User: How can a small helical binder grip a surface that mixes hydroxyl groups, positive charges and exposed hydrophobic side chains? Polar groups that give up water need new partners, while the hydrophobic ones need covering. The target is a putative HxlR family transcriptional regulator from Actinomycetota, and the design is a 70-residue minibinder.

Target sequence: MATKIRLEDRECPLSTTLGIVGEWWTVLILHDCFDGYSRFDEFRANIGLSSSMLTSRLKTLVEGGILERRRYQENPVRHEYVLTELGRSLRPVLVVMAAWRNAQLAPDERSMILVDEQTRSEVEPVVVDADTGERVDGAGFVYTAGPAAGPEMRERYGDSDGRAART

Starting binder: PSEEELLAAEKKKEENEAAMDELREIYKAKGVDDKDIDEIIWKIMEQMDKFPNVEEVRKKYKEVLDEVLQ

Advisor: The binder approaches that surface with its first two helices and the loop between them. Every structure and outcome here is computed, and none rests on an experiment. Each candidate is compared with the parent sequence, meaning the best design up to that point.

User: The first candidate has S2→H in the opening loop, with I41→T and M45→N in helix 2. Binder S2 has no lasting contact, I41 grazes target T55, and M45 rests against target T55 and S56. Is this a predicted gain in affinity?

Advisor: No, predicted affinity falls. No reliable bound arrangement emerges, so there are no new contacts to show which swap is responsible.

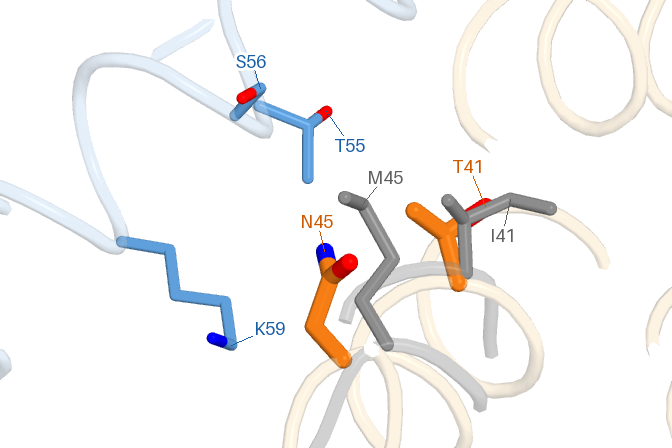
Binder M45→N and I41→T are overlaid on the parent pose near target T55, S56 and K59, with old side chains gray, new ones orange and target residues blue. Throughout, dashed lines are the polar contacts of just the one model drawn; the description keeps to bonds found in a majority of the models.

User: In helix 1, K13 pairs with target E23 but lies near the positive R57, and binder D21 hydrogen-bonds to target S52. In helix 2, D38 meets target F40 and pairs with R44. What verdict would you give K13→R, D21→A and D38→L?

Advisor: Unfavourable; modelled binding goes down, and the placement is uncertain. Removing two carboxylates plausibly costs their polar bonds, though the swaps cannot be separated.

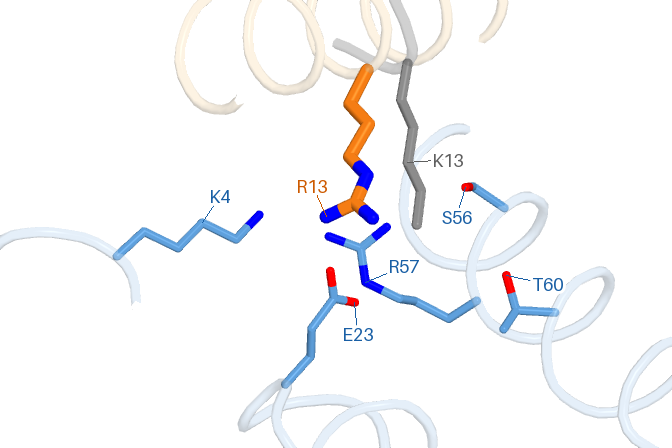
Binder K13→R is overlaid on the parent pose near target E23, S56 and R57.

User: Binder E39, in helix 2, forms a salt bridge with target R69 and hydrogen bonds with H79. Binder D34 only brushes target R44, and S2 is free. Following S2→A, D34→Q and E39→N, how does the binder compare?

Advisor: It is predicted to bind worse than the parent sequence, with no dependable docking. Asparagine is shorter than glutamate and neutral, so the loss may come from position 39.

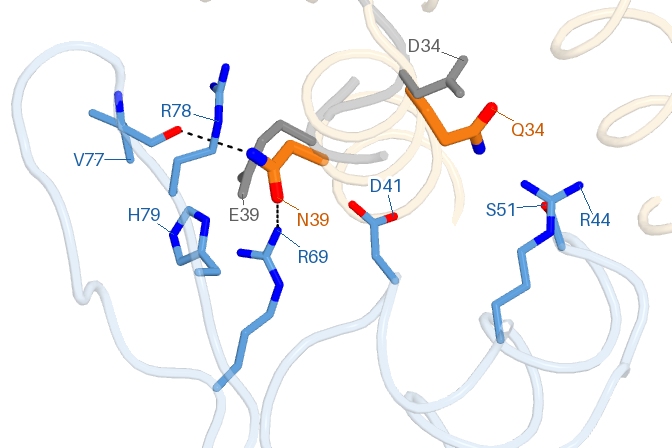
Binder E39→N and D34→Q appear with target R44, R69 and H79.

User: I would like to know how M45→V alone compares, replacing the methionine against target T55 and S56.

Advisor: It falls short in computed affinity. Its position on the target is unresolved, but valine's shorter reach and poorer fit to a helix are both possible causes.

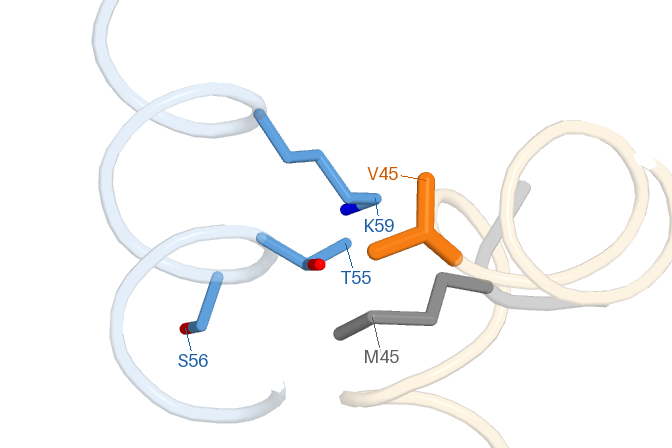
Binder M45→V is overlaid on the parent pose beside target T55, S56 and K59.

User: Is I41→N, at the helix 2 residue that grazes target T55, expected to gain affinity?

Advisor: Yes, predicted affinity improves greatly. Binder N41 lies against target T55 and hydrogen-bonds to it and to the S51 backbone. Binder D21 adds bonds to target S50 and S51, while K13 leaves both its attractive and its repulsive neighbour. An amide probably satisfies polar groups that isoleucine cannot. This candidate becomes the parent sequence.

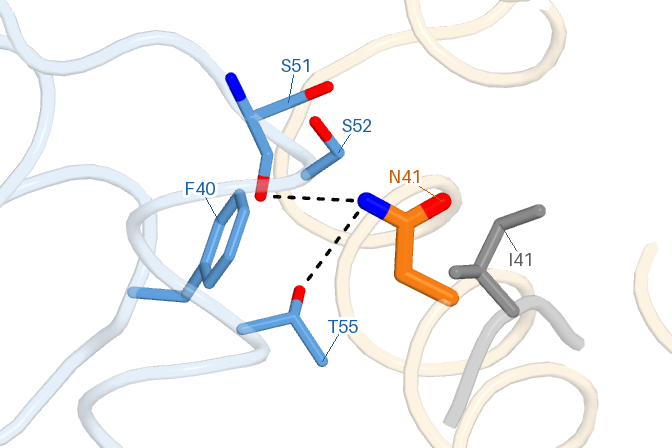
Binder I41→N appears with target S51, S52 and T55.

User: In helix 1, E17 now touches target S52, and R24 faces the like charge of target R44. Binder D38 contacts target F40 and bonds to R69 and Y81. What is your verdict on E17→L, R24→F and D38→A?

Advisor: Favourable; predicted binding goes up. Binder F24 settles against target F40, R44 and S51, L17 touches target S52 with a backbone hydrogen bond, and A38 stays against target F40. The salt bridge to target R44 passes from binder D34 to E25. Trading repulsion for aromatic packing likely helps, although no swap can take sole credit. All three carry forward into the parent sequence.

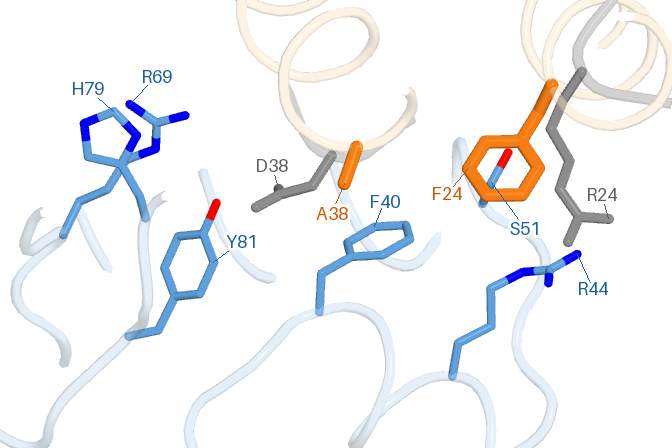
Binder D38→A and R24→F appear with target F40, R44, R69 and Y81.

User: Early in helix 2, K35 pairs with target D41 and D36 with target R78, while E3 in helix 1 has no regular partner. How does the binder compare following E3→R, K35→E and D36→L?

Advisor: It binds worse in the prediction. Binder E35 hydrogen-bonds to the backbone of target F40 and D41 but approaches the negative D41 side chain. Binder L36 touches target P76, and R3 stays free. The new contacts probably fail to repay the lost salt bridges.

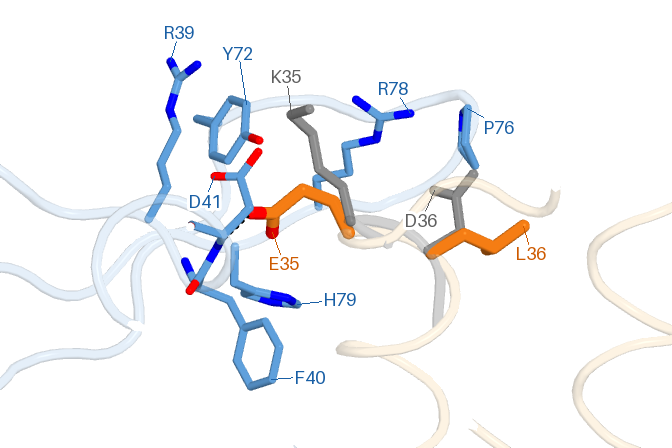
Binder K35→E and D36→L appear with target F40, D41, P76 and R78.

User: Binder D21 bonds to target S50, S51 and S52, loop residue D33 pairs with target R78, and E39 holds target R69 and H79. How does a candidate with D21→Y, D33→Y and E39→Q measure up?

Advisor: It falls far short of the parent sequence in predicted affinity and finds no convincing placement. Each swap removes an engaged carboxylate, and tyrosine may also crowd the serines.

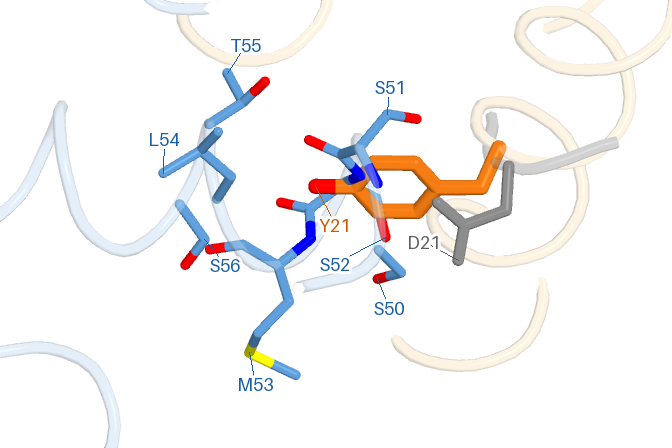
Binder D21→Y is overlaid on the parent pose near target S50, S51 and S52.

User: Does D21→K alone, facing those same serines, raise predicted affinity?

Advisor: No, it sharply reduces predicted affinity, leaving the bound geometry uncertain. A compact carboxylate accepts hydrogen bonds from hydroxyls and backbone amides, and a long, positive donor such as lysine presumably cannot take its place.

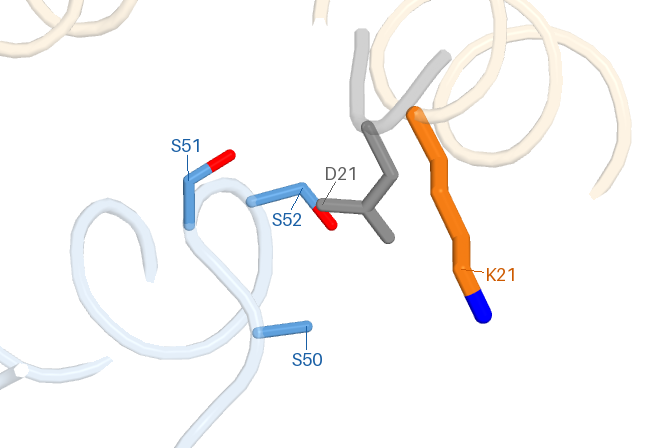
Binder D21→K appears with target S50, S51 and S52.

User: Binder E25 in helix 1 pairs with target R44, E39 engages target R69 and H79, and E46 in helix 2 skims target K59. What verdict would you give E25→R, E39→W and E46→R?

Advisor: Strongly unfavourable; computed binding drops steeply, with no trustworthy complex to inspect. Arginines near positive target residues could repel, and tryptophan cannot keep the salt bridge at position 39.

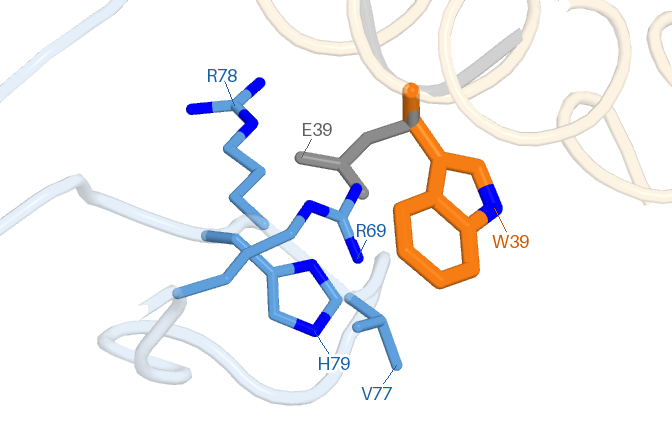
Binder E39→W is overlaid on the parent pose near target R69, V77, R78 and H79.

User: Binder L17 sits against target S52. Following L17→F, how does binding compare?

Advisor: It is predicted to bind comparably. Binder F17 keeps the backbone hydrogen bond to target S52 and extends over M53 and S56. The added contact brings no clear benefit, for reasons the structure leaves open, and the parent sequence keeps leucine.

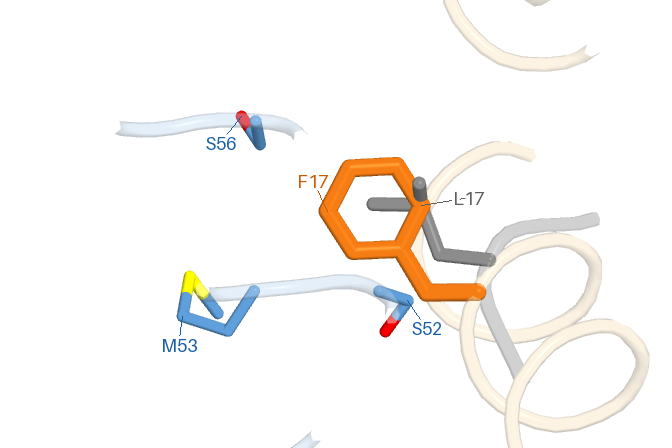
Binder L17→F appears with target S52, M53 and S56.

User: Binder F24 and A38 both touch target F40, while W42 in helix 2 covers target L58, K59, V62, R69 and Y81. I would like to know how F24→K, A38→D and W42→Y compare with the parent sequence.

Advisor: Together they fall short in modelled affinity. Binder K24 bonds to target S51 but sits near the positive R44, and binder Y42 touches only target T55, K59 and R69. Binder D38 gains bonds to target T55, R69 and Y81, which apparently do not offset the repulsion, the reduced packing and the loss of binder D21's bonds to target S51.

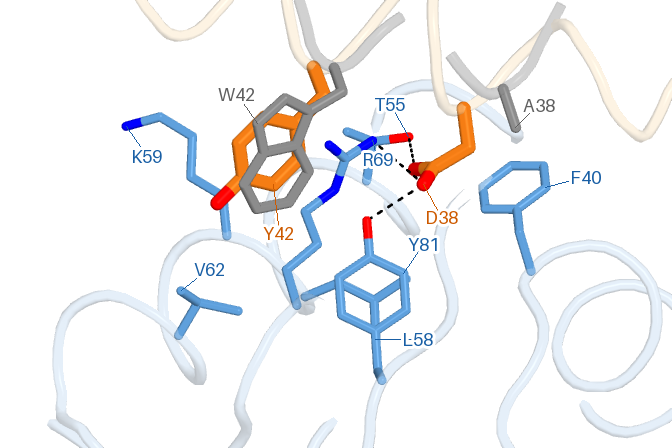
Binder W42→Y and A38→D appear with target T55, L58, V62, R69 and Y81.

User: Another candidate changes both of those aromatic residues along with N41, which bonds to target S51 and T55. Do F24→Y, N41→T and W42→D give a predicted gain?

Advisor: No, expected affinity is much lower. Binder Y24 keeps the phenylalanine's contacts, but T41 merely touches target S51. Binder D42 pairs with target R69 and abandons the hydrophobic patch. The lost hydrogen bonds and tryptophan packing are the likely costs.

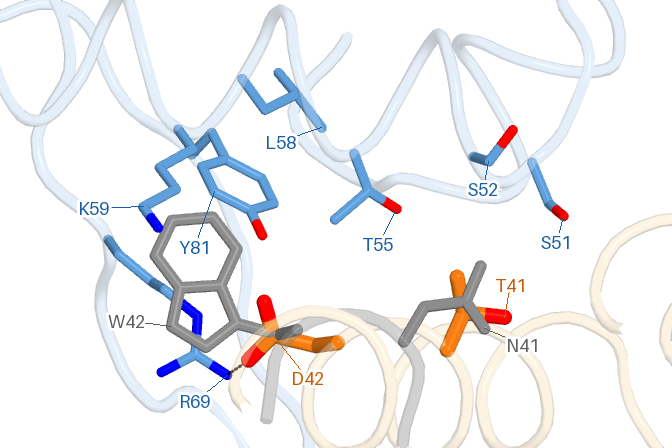
Binder W42→D and N41→T appear with target S51, T55, L58 and R69.

User: Binder K28, late in helix 1, lies near the like-charged target R44. With D21 on the target serines and E46 skimming target K59, what is the verdict on D21→K, K28→Y and E46→S?

Advisor: Very unfavourable; predicted binding goes far down and no clear docking emerges. D21→K does similar damage alone, so it may mask whatever the other swaps contribute.

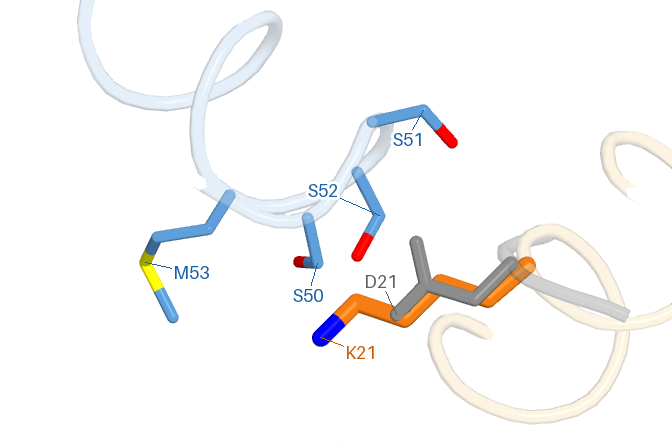
Binder D21→K is overlaid on the parent pose near target S50, S51, S52 and M53.

User: Along helix 2, W42 covers the hydrophobic patch, M45 spans target S52, T55, S56 and K59, and M48 has no consistent contact. How does the binder fare following W42→Y, M45→V and M48→F?

Advisor: It is modelled to bind worse. Binder Y42 misses target L58 and V62, V45 reaches only target T55 and K59, and F48 remains unengaged. Binder N41 also loses its bond to target S51. The smaller side chains at 42 and 45 seem to cover the target helix less well.

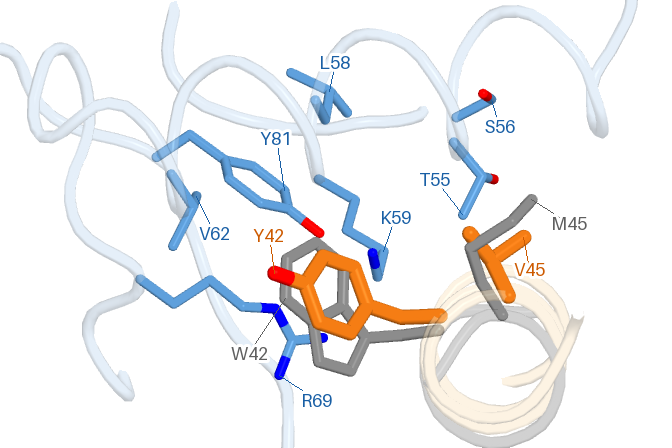
Binder W42→Y and M45→V appear with target T55, S56, L58, K59 and V62.

User: How does a candidate with D21→S, E39→F and M45→E compare? These change the binder's contacts with the target serines, with R69 and H79, and with the surface around T55, respectively.

Advisor: It falls far short in predicted affinity, and its contacts cannot be assigned reliably. Disturbing two polar networks and a packing contact together probably leaves too little to position the helices.

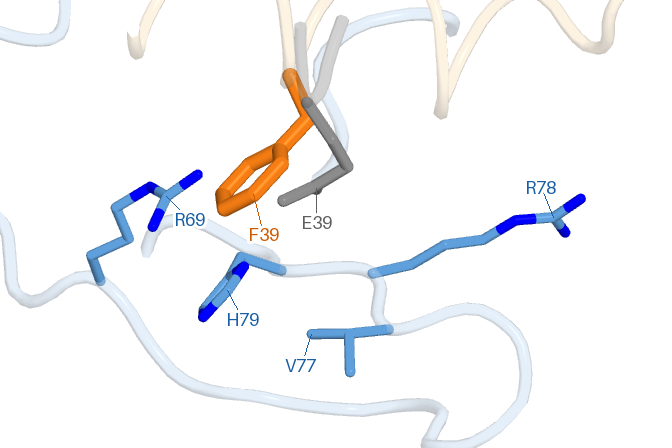
Binder E39→F is overlaid on the parent pose near target R69, R78 and H79.

User: Binder D33 forms a salt bridge from the loop to target R78. Is D33→M a gain-of-affinity swap in the predictions?

Advisor: No, it reduces computed affinity. Binder M33 hardly reaches target R78, and F24 slips off target F40, though N41 adds a bond to the target S51 backbone. The charge pair appears useful even with binder D36 serving the same arginine.

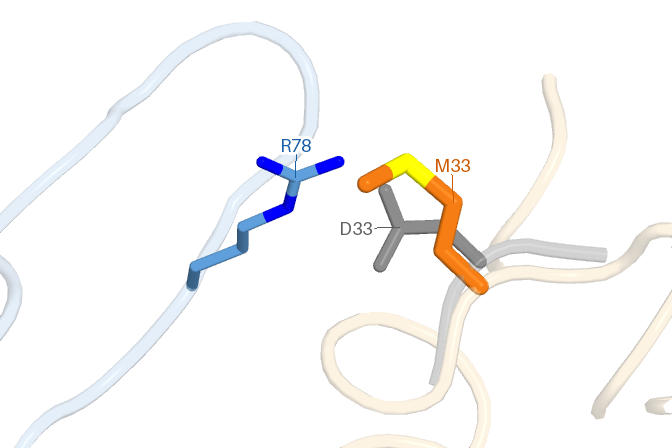
Binder D33→M appears with target R78.

User: What verdict would you give N41→S, replacing the amide bonded to target S51 and T55?

Advisor: Unfavourable; expected binding goes down. Binder S41 still touches target T55 but makes neither hydrogen bond. Polarity alone seems insufficient, and asparagine's reach and geometry probably matter, which also fits the missing bonds with threonine.

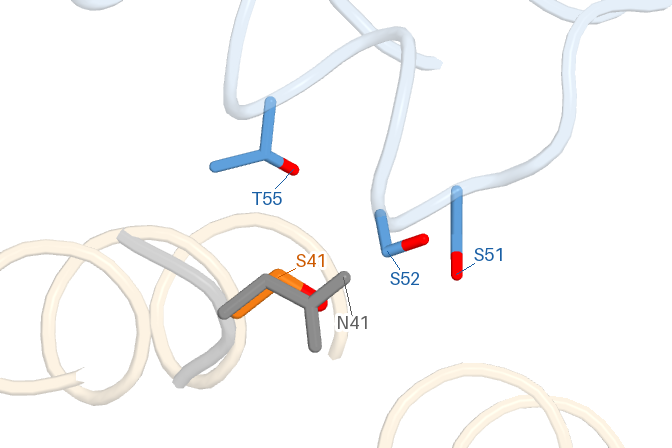
Binder N41→S appears with target S51, S52 and T55.

User: Binder F24 rests on target F40, R44 and S51, E39 bonds to target R69 and H79, and M45 lies across target T55 and its neighbours. Following F24→Q, E39→H and M45→Q, how does the binder compare?

Advisor: It is predicted to bind far worse, without a credible bound structure. Two hydrophobic contacts turn polar and a carboxylate disappears, and any of these could contribute.

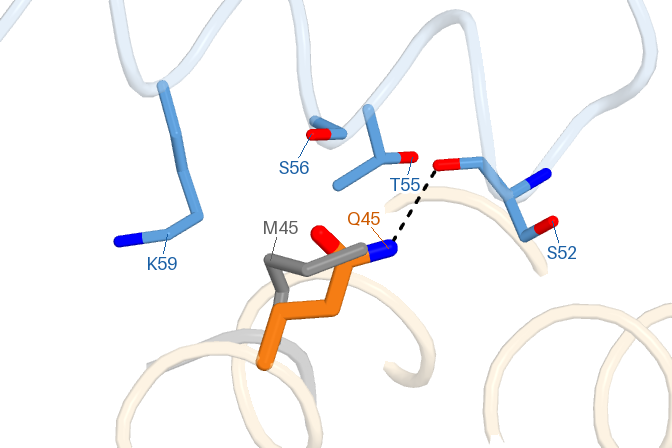
Binder M45→Q appears with target S52, T55, S56 and K59.

User: Which design ranks best overall?

Advisor: The one carrying E17→L, R24→F, D38→A and I41→N. Its predicted binding is far better than that of the start, and its interface is modelled with confidence.

Final binder: PSEEELLAAEKKKEENLAAMDELFEIYKAKGVDDKDIAEINWKIMEQMDKFPNVEEVRKKYKEVLDEVLQ

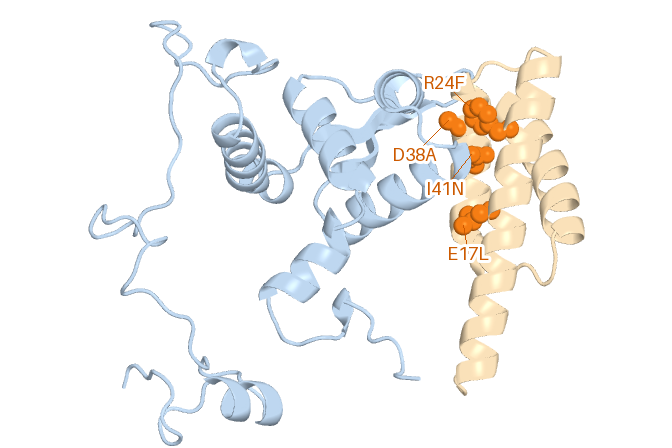
The whole final complex shows the target in pale blue and the binder in pale orange, with side chains that differ from the start as orange spheres.

User: What does this target want from a binder?

Advisor: The predictions favour closely matched polar groups at target S50, S51, S52 and T55, supplied by aspartate at binder position 21 and asparagine at 41. Single swaps support both, as they do a long, flexible methionine at 45 and an acidic residue at 33 facing target R78.

Evidence from combined swaps is less direct. It favours tryptophan at binder position 42 over target L58, V62 and Y81, glutamate at 39 for target R69 and H79, and phenylalanine at 24 with alanine at 38 around target F40. Binder E25, K35 and D36 supply complementary charges, and position 17 accepts leucine or phenylalanine.

The predictions argue against lysine at binder position 21, positive charge near target R44, smaller side chains at binder positions 42 and 45, and residues at 41 that cannot reach their hydrogen-bond partners.